The target is the DeoR-like transcriptional repressor C-terminal sensor domain-containing protein from Staphylococcus, and the binder is a 68-residue minibinder.

Target sequence: MRASDKVLQEKIATIADNDIIAFDNHPVSYRVIDTLNQNNTKISVVSYSTDIIHYAAKNTNFNIIIPTGQVNSTFHVVIGETVCDTFKKYQIKQYYLSAPYQMNKALFQTYEEVAQIQHTLFNSADSIYLMNYPEIITSFDEEQYYKVGELS

Starting binder sequence: KKVKYFFDPDSIPELYEDLLRAIDEFLSNRDRDPEEMEDQLREVREKLRELRNAIEHFILELEEREEQ

The predicted pose of the binder on its target:
Amino acid sequence: MRASDKVLQEKIATIADNDIIAFDNHPVSYRVIDTLNQNNTKISVVSYSTDIIHYAAKNTNFNIIIPTGQVNSTFHVVIGETVCDTFKKYQIKQYYLSAPYQMNKALFQTYEEVAQIQHTLFNSADSIYLMNYPEIITSFDEEQYYKVGELS
Amino acid sequence: KKVKYFFDPDSIPELYEDLLRAIDEFLSNRDRDPEEMEDQLREVREKLRELRNAIEHFILELEEREEQ
């Protein structure tokens, strides 16, 4: 049993049938989906990741909310302003977030179209669980960074 | 709303084990399929980055506590 399995059980303990859970593409997301499926907790999955959508469709009977938009085949994501419009319609209980960068007390993404979607989900969800440790950066001089949300 | 980390600094040994497993899988398959080998190497890089970032966050947390 992994040391983080206890943490996973604590995070999902309040999830009930028909709750709406949003996922970025990250190994933790797959563990959460698998555990909820094994527990017969039938959720609605929200994601802009085509990998998450495919996995949930193949391996579960969960309801899957697919956004309107265009697929970016390099990053395996659905993008476009219509993605944000789709997700704003839902009361999202938990968002499992993966963000590559942190500066001060804010999270950043280098791909603007993904950052816009992540920002929408960040603001829509009741609870945010950061699945990774972002790289800590000290300046914006070397690359454009797009804000996802504040840590606090 | 407050963002909560899924992992905490006590997860560092688990992240290290994840990196070792990724390396073992890459080395076991490195001569078989170029596409699969590329994916496995990418996973090794990702696990290494995750472990480094976790350690850096832990160091930052300790430094912030000492300044309080």

The structures, contacts and binding effects described here were all computed, not measured; however plausible, they remain predictions.

## Trial 1: Lys1→Arg, Tyr5→Glu

In the starting design, the side chain of the binder's Lys1 hydrogen-bonded to the backbone of the target's Phe122, Asn123 and Ala125 and lay against its Ile128. The binder's Tyr5 hydrogen-bonded to the target's Gln102 and rested on its Leu130 and Tyr133. With both mutations, the binder was predicted to bind worse, so the working design stayed as it was. Arg1 found no lasting partner, and Glu5 kept only Leu130. A charged side chain probably suited this largely nonpolar spot less well than an aromatic ring.

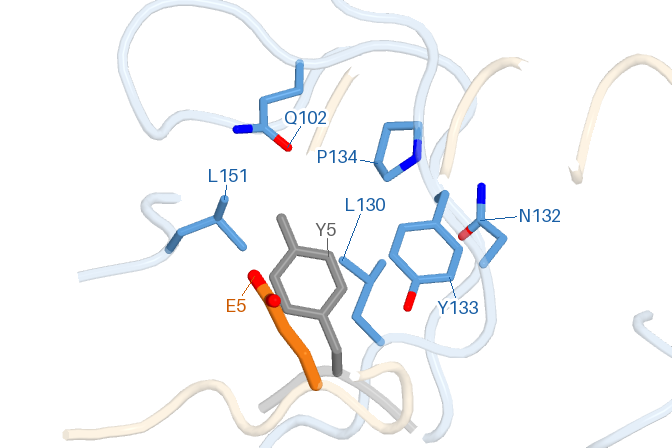
Close-up of Tyr5→Glu, with the old side chain gray, the new one orange and target residues blue, including Gln102, Leu130 and Tyr133. In every panel, a dashed line is a polar contact in that particular model; the text goes by what most predictions agree on, which may be fewer bonds.

## Trial 2: Phe6→Ile, Phe7→Leu, Glu14→Ser

The binder's Phe6 sat against the target's Val7, Leu8, Lys11 and Val28, while Phe7 covered its Ser4, Val28 and Tyr133. Glu14 formed salt bridges with the target's Arg2 and Arg31 and hydrogen bonds around Ala3 and Ser4. Predicted affinity fell, and none of the three mutations was kept. Ile6 and Leu7 both lost Val28, and Ser14 kept contact only with Arg2, without a salt bridge. The loss of charge pairing may have contributed, though the mutations cannot be separated.

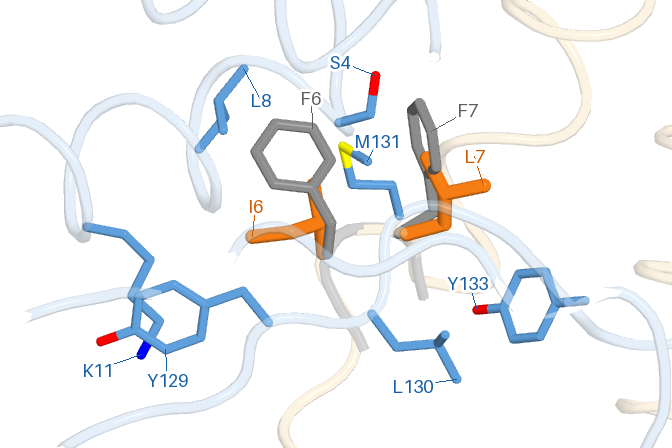
Close-up of Phe6→Ile and Phe7→Leu near the target's Ser4, Leu8, Lys11 and Tyr133.

## Trial 3: Asp8→Gln, Glu14→Lys, Arg21→Lys

The backbone of the binder's Asp8 hydrogen-bonded to the target's Tyr133. Glu14 held the contacts with Arg2, Arg31, Ala3 and Ser4 described above, and Arg21 had no steady contact. Predicted binding was weaker, and the working design was retained. Gln8 made only slight contact with the target's Lys11 and Tyr133, Lys14 made no steady contact, and the binder's Asp18 lost its salt bridge with Arg2. A likely factor was the positive charge now placed near the target's arginines.

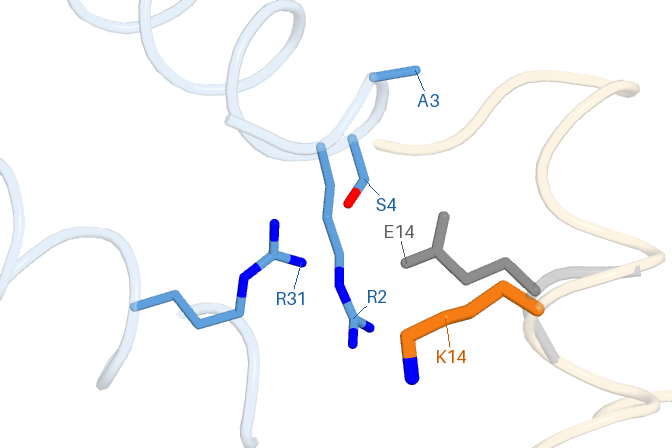
Close-up of Glu14→Lys with the target's Arg2, Ala3, Ser4 and Arg31.

## Trial 4: Phe7→Ile, Asp18→Gly, Leu60→Ile

Here Phe7 still covered the target's Ser4, Val28 and Tyr133, Asp18 paired with its Arg2, and Leu60 lightly touched its Ile136. The mutations were expected to reduce affinity and were dropped. Ile7 shifted its contacts to Met131 and Tyr133, Gly18 touched nothing, and Ile60 behaved much like Leu60. Losing an acid opposite Arg2 was probably unhelpful, as was the smaller side chain at position 7.

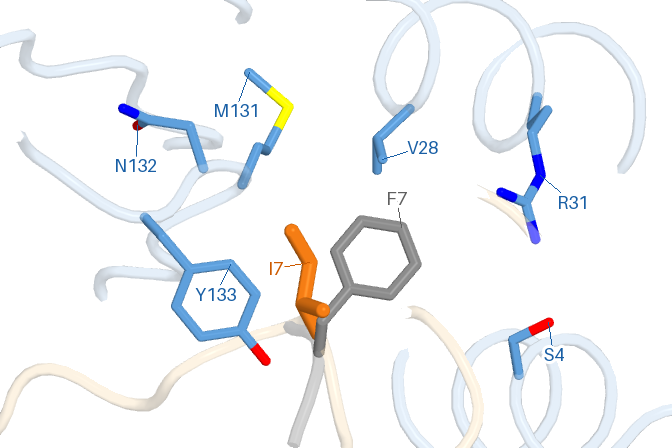
Close-up of Phe7→Ile with the target's Ser4, Val28, Met131 and Tyr133.

## Trial 5: Glu14→Ala, Leu15→Gly, Asp18→Asn

Two of these residues, Glu14 and Asp18, formed salt bridges with the target's Arg2; Leu15 had no steady contact. Predicted affinity fell sharply, and the working design did not change. The binder took up a shifted position in which none of the three new residues kept a steady contact. Removing both acids probably weakened the hold on Arg2, but the part played by Gly15 is unknown.

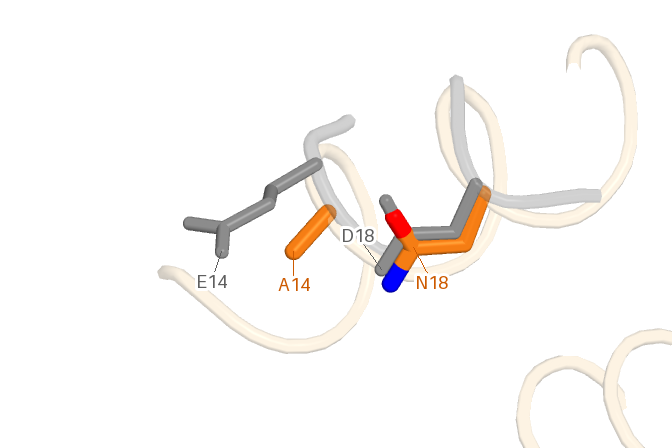
Close-up of Glu14→Ala and Asp18→Asn, with the old binder laid onto the new pose and no target residue near enough to be drawn.

## Trial 6: Lys1→Tyr, Glu50→Ser

Lys1 hydrogen-bonded to the backbone of the target's Phe122, Asn123 and Ala125. The binder's Glu50 lay against the target's Asn132, its side chain hydrogen-bonding to the backbone of Tyr133. Predicted binding was essentially unchanged, and the mutations were not adopted. Tyr1 only grazed the target's Leu151, and Ser50 had no steady contact. These losses alone do not explain why the prediction held level.

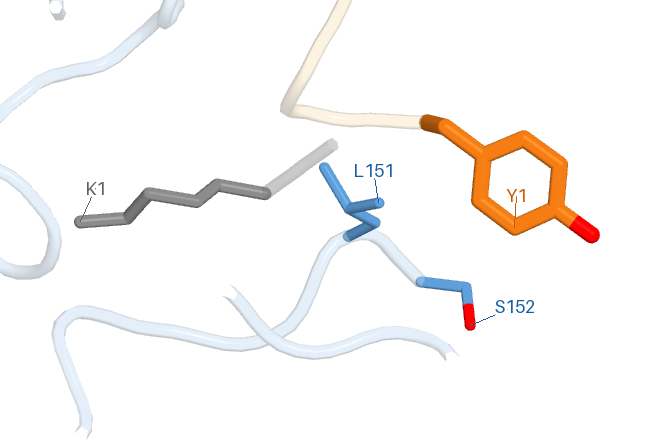
Close-up of Lys1→Tyr, with the old binder laid onto the new pose, beside the target's Leu151 and Ser152.

## Trial 7: Lys1→Met, Phe6→Leu, Gln40→Ala

Lys1 and Phe6 had the contacts already described, and Gln40 had none that lasted. The predictions separated this version from the working design by next to nothing, so the latter stayed. Met1 lay against the target's Ala125, Asp126 and Ile128. Leu6 gave up Val28 but reached Tyr96, Tyr129 and Met131, so one nonpolar side chain seemingly stood in for another.

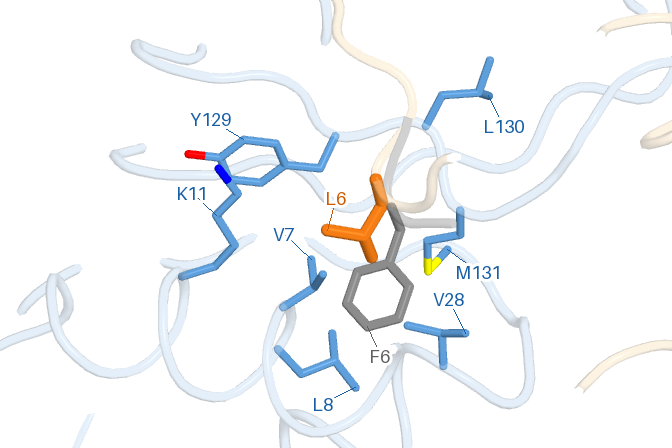
Close-up of Phe6→Leu with the target's Val7, Leu8, Lys11, Tyr129 and Met131.

## Trial 8: Tyr5→Phe, Phe6→Leu

Tyr5 hydrogen-bonded to the target's Gln102 and touched its Leu130 and Tyr133, while Phe6 sat among Val7, Leu8, Lys11 and Val28. This pair was predicted to bind better, and both mutations entered the working design. Phe5 lost the hydrogen bond but now met the target's Leu130, Asn132, Tyr133, Pro134 and Leu151; Leu6 again reached Tyr96, Tyr129 and Met131. The less polar ring plausibly suited its surroundings, though the gain belongs to the pair.

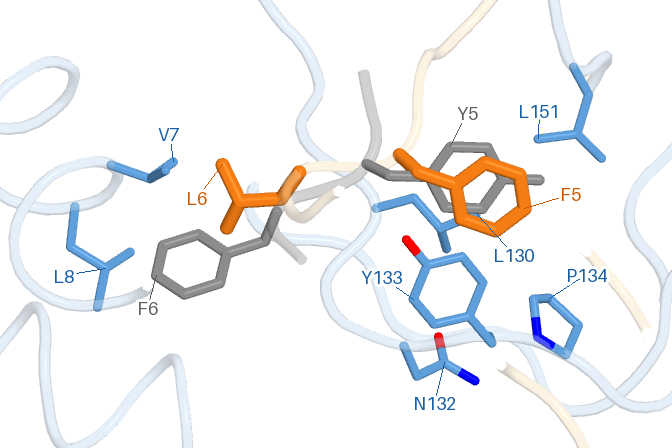
Close-up of Tyr5→Phe and Phe6→Leu with the target's Leu130, Tyr133, Pro134 and Leu151.

## Trial 9: Lys2→Val, His57→Val

In the new working design, the binder's Lys2 lay along the target's Glu150 and Ser152, and His57 against its Tyr133. Predicted affinity stayed about level, and neither mutation was carried forward. Val2 and Val57 touched the same target residues as their predecessors, which may be why little changed.

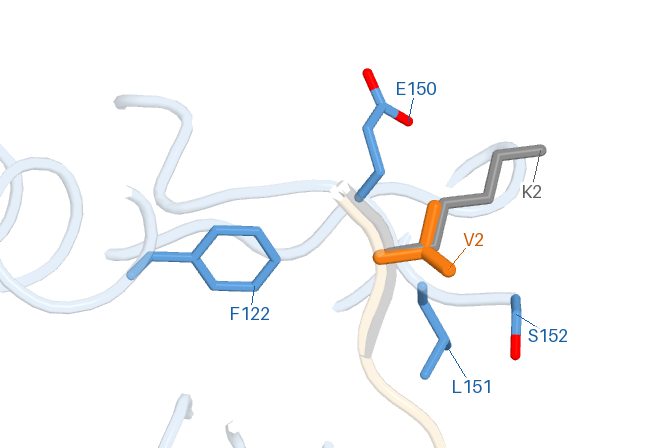
Close-up of Lys2→Val with the target's Phe122, Glu150, Leu151 and Ser152.

## Trial 10: Val3→Tyr, Lys4→Leu, Leu60→Ala

The binder's Val3 nestled among the target's Phe122, Ile128, Tyr129, Leu130 and Leu151. Lys4 paired backbone to backbone with Leu130 and touched Ser152, and Leu60 covered Ile136. Predicted binding was far weaker, and the working design was left alone. Tyr3 kept only Leu130 and Leu151 from that group, Leu4 lay on Tyr129, and Ala60 hardly reached Ile136. The bulkier Tyr3 perhaps fitted poorly, but the three effects are entangled.

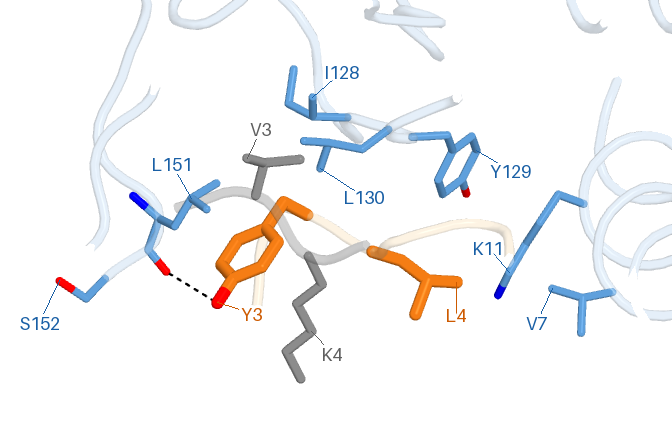
Close-up of Val3→Tyr and Lys4→Leu with the target's Ile128, Tyr129, Leu130 and Leu151.

## Trial 11: Lys2→Arg, Phe7→Leu, Glu14→Asp

Lys2 touched the target's Glu150 and Ser152; Phe7 covered Ser4, Val7, Leu8 and Val28; Glu14 bridged to Arg2 and bonded with Ala3 and Ser4. The trio was predicted to bind worse and was set aside. Arg2 of the binder bonded instead to the backbone of the target's Phe122 and Ala125. Leu7 kept only Tyr133, and Asp14 lost its salt bridge here. The smaller, nonaromatic Leu7 probably filled its site less well.

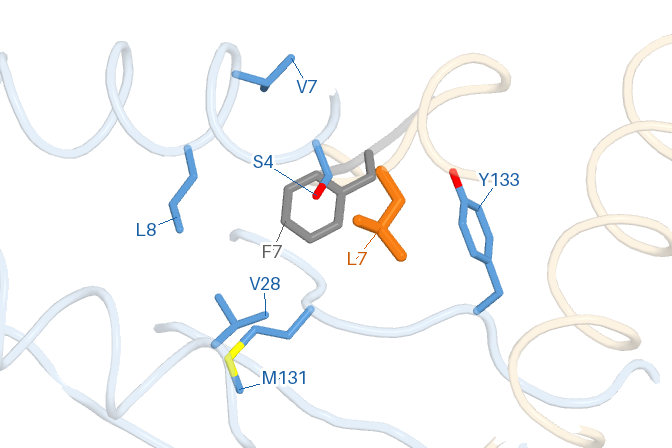
Close-up of Phe7→Leu with the target's Ser4, Val7, Leu8, Val28 and Tyr133.

## Trial 12: Lys2→Leu, Phe58→Val

Lys2 was placed as before, and the binder's Phe58 rested on the target's Tyr133. Predicted affinity dropped, and the working design remained in place. Leu2 moved to the target's Asp126, Ser127 and Ile128, while Val58 made no steady contact. Losing an aromatic side chain beside Tyr133 may have mattered.

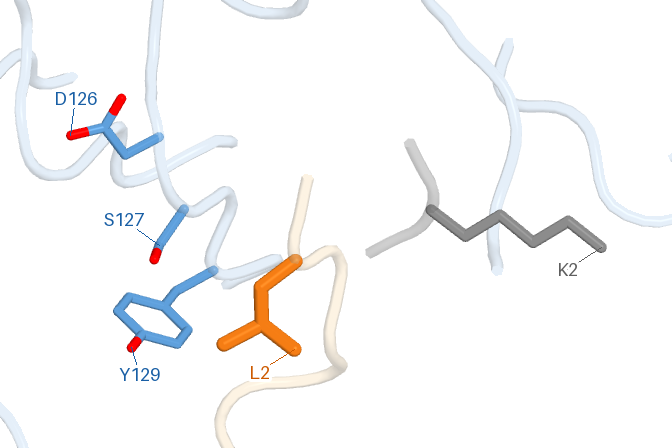
Close-up of Lys2→Leu, with the old binder laid onto the new pose, near the target's Asp126, Ser127 and Tyr129.

## Trial 13: Glu14→Met, Phe58→Glu, Glu64→Asp

Glu14 held the target's Arg2, Ala3 and Ser4, Phe58 leaned on its Tyr133, and Glu64 lightly touched its Lys105. A large loss of affinity was predicted, so nothing was carried forward. Asp64 did gain a salt bridge with the target's Lys105, but Met14 kept only Ala3 and Ser4, and Glu58 had no steady partner. An uncharged side chain at position 14 could not pair with Arg2, a probable part of the loss.

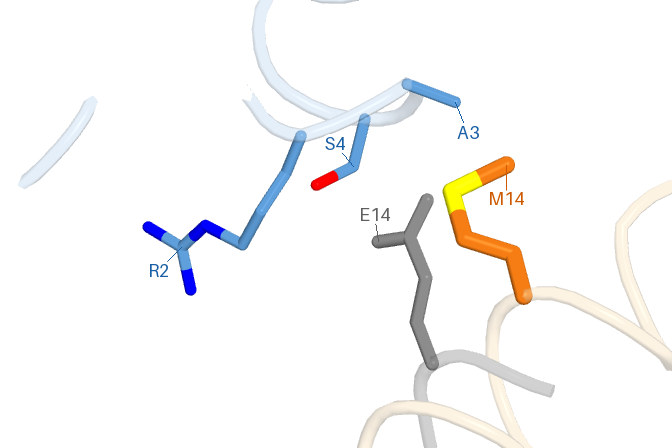
Close-up of Glu14→Met with the target's Arg2, Ala3 and Ser4.

## Trial 14: Asp8→Asn, Glu14→Asp

Asp8 made only slight contact with the target's Tyr133, and Glu14 again bridged to Arg2 and bonded with Ala3 and Ser4. The computed effect was close to nil, and the working design stood. Asn8 touched Tyr133 just as lightly. Asp14 kept the salt bridge and the hydrogen bonds, presumably because it carries the same charge as Glu14.

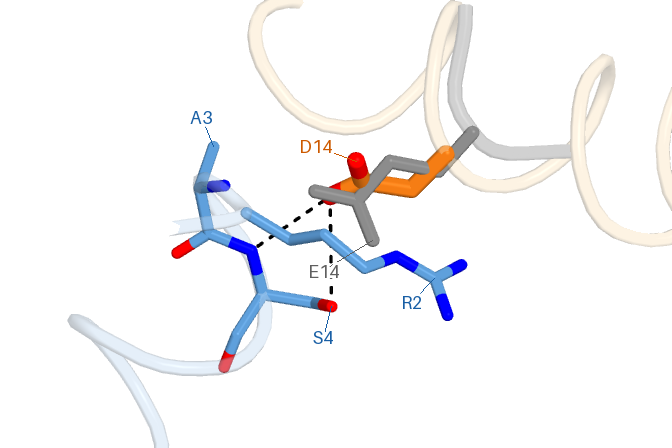
Close-up of Glu14→Asp with the target's Arg2, Ala3 and Ser4.

## Trial 15: Glu14→Leu, Ala54→Phe, His57→Thr

Besides Glu14 with its Arg2 salt bridge, this trial changed Ala54 and His57, both of which lay against the target's Tyr133. The mutations were expected to reduce affinity greatly and were rejected. Leu14 touched Ala3, Ser4 and Val7 but could not pair with Arg2's charge, a likely contributor. Phe54 stayed on Tyr133, and Thr57 even added a hydrogen bond to Gln102.

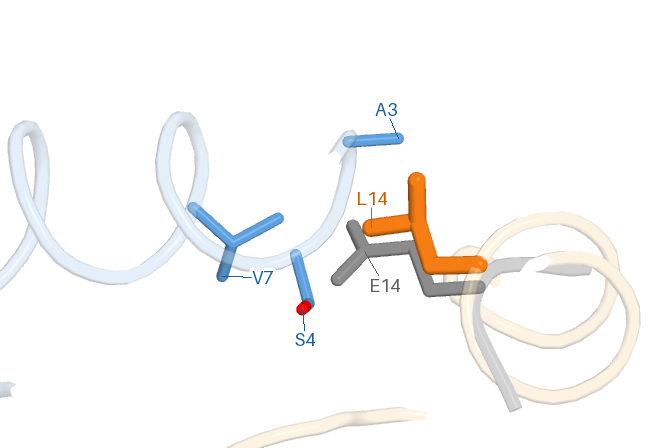
Close-up of Glu14→Leu, with the old binder laid onto the new pose, beside the target's Ala3, Ser4 and Val7.

## Trial 16: Lys1→Met, Glu50→Ala, Leu62→Arg

Lys1 bonded to the backbone of the target's Phe122, Asn123 and Ala125, Glu50 made only passing contact, and Leu62 made none that lasted. Predicted binding was neither clearly stronger nor weaker, and the working design was kept. Met1 touched only Ser152. The binder's Lys2 took over hydrogen bonds to the backbone of Phe122 and Ala125, which may have compensated.

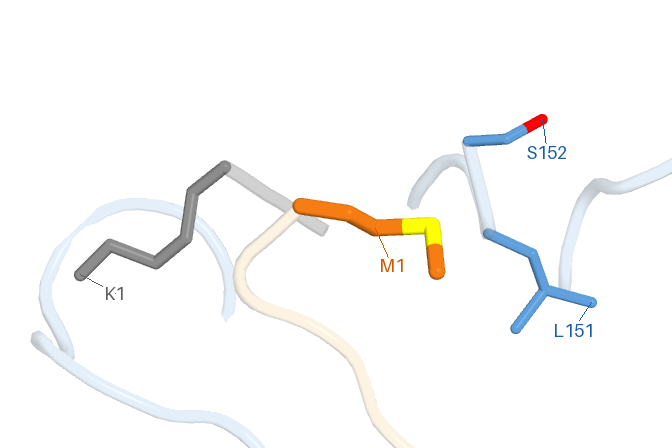
Close-up of Lys1→Met, with the old binder laid onto the new pose, near the target's Leu151 and Ser152.

## Trial 17: Val3→Trp, Phe5→Tyr

Val3 sat among the target's Phe122, Ile128, Tyr129, Leu130 and Leu151, and Phe5 among Leu130, Asn132, Tyr133, Pro134 and Leu151. The modelled binder bound less well, and both residues were retained unchanged. Trp3 added contacts with Leu107 and Glu150. Tyr5 regained the hydrogen bond to Gln102 but lost Asn132, Pro134 and Leu151, so the added polarity perhaps did not repay the lost nonpolar contact.

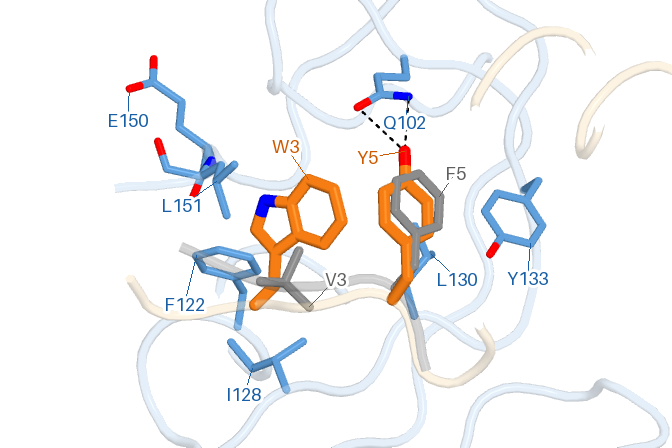
Close-up of Val3→Trp and Phe5→Tyr with the target's Gln102, Phe122, Leu130, Tyr133 and Leu151.

## Trial 18: Glu14→Asp, Leu15→Phe, Asp24→Lys

Glu14 bridged to the target's Arg2 and bonded with Ala3 and Ser4, while Leu15 and Asp24 had no steady contact. Predicted affinity rose, and all three mutations joined the working design. Asp14 preserved the salt bridge and hydrogen bonds, Phe15 now lay against Tyr133, and Lys24 still touched nothing. The new aromatic contact is a plausible source of the gain, but no trial tested it alone.

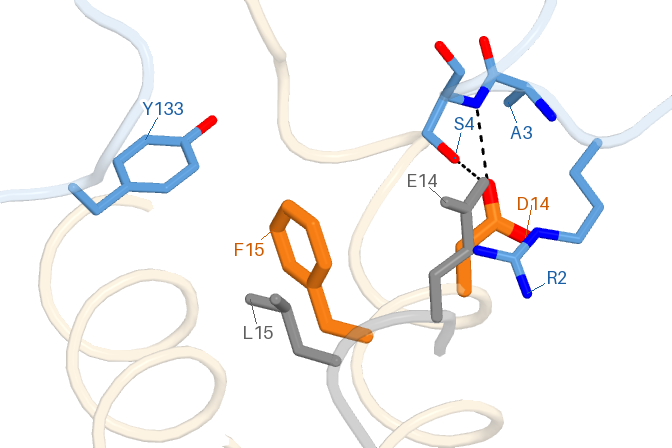
Close-up of Glu14→Asp and Leu15→Phe with the target's Arg2, Ala3, Ser4 and Tyr133.

## Trial 19: Phe7→Lys, Asp14→Thr

Phe7 covered the target's Ser4 and Val28, and Asp14 held its Arg2, Ala3 and Ser4. The pair was predicted to bind much worse, and the working design kept both original residues. Lys7 touched only Tyr133, and Thr14 only Arg2, without a salt bridge. A charge in a nonpolar site and a missing charge opposite Arg2 probably both hurt.

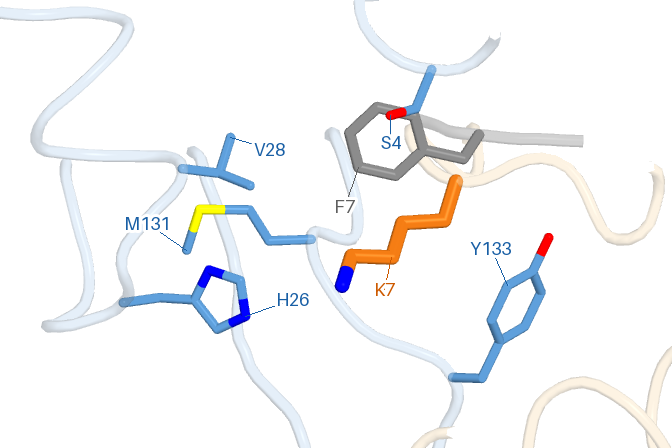
Close-up of Phe7→Lys with the target's Ser4, Val28, Met131 and Tyr133.

## The final design

The best design was the one from trial 18, carrying Tyr5→Phe, Phe6→Leu, Glu14→Asp, Leu15→Phe and Asp24→Lys. It is expected to bind far better than the start.

Final binder sequence: KKVKFLFDPDSIPDFYEDLLRAIKEFLSNRDRDPEEMEDQLREVREKLRELRNAIEHFILELEEREEQ

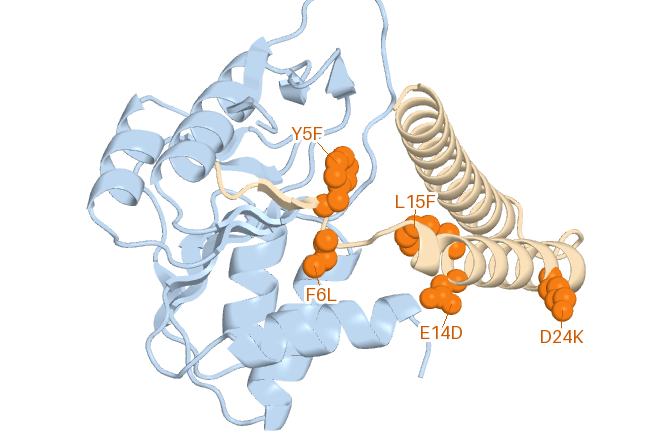
The whole final complex, with the target pale blue, the binder pale orange and the side chains that differ from the start as orange spheres.

## What this target wants from a binder

The predictions favored an acid at position 14, facing the target's Arg2, Ala3 and Ser4. Ser, Lys, Ala, Met, Leu and Thr all appeared in weaker versions, always with companions; Asp served in place of Glu. Asp18, also paired with Arg2, seemed worth keeping, though it was never tested alone.

Position 7 favored Phe, near Ser4 and Val28: every version with Leu, Ile or Lys there scored worse, again in combinations. At position 5, Phe looked best among Leu130, Tyr133, Pro134 and Leu151, while Glu was a poor prospect. Leu suited position 6, and Val3 was safer than Tyr or Trp. Around Tyr133, Phe15 appeared helpful and Phe58 worth keeping.

Positions 1 and 50 were more forgiving, and position 2 tolerated Val, though Arg and Leu there came in weaker combinations. Above all, the predictions advise against putting positive charge near Arg2 or charge into the nonpolar sites at positions 5 and 7.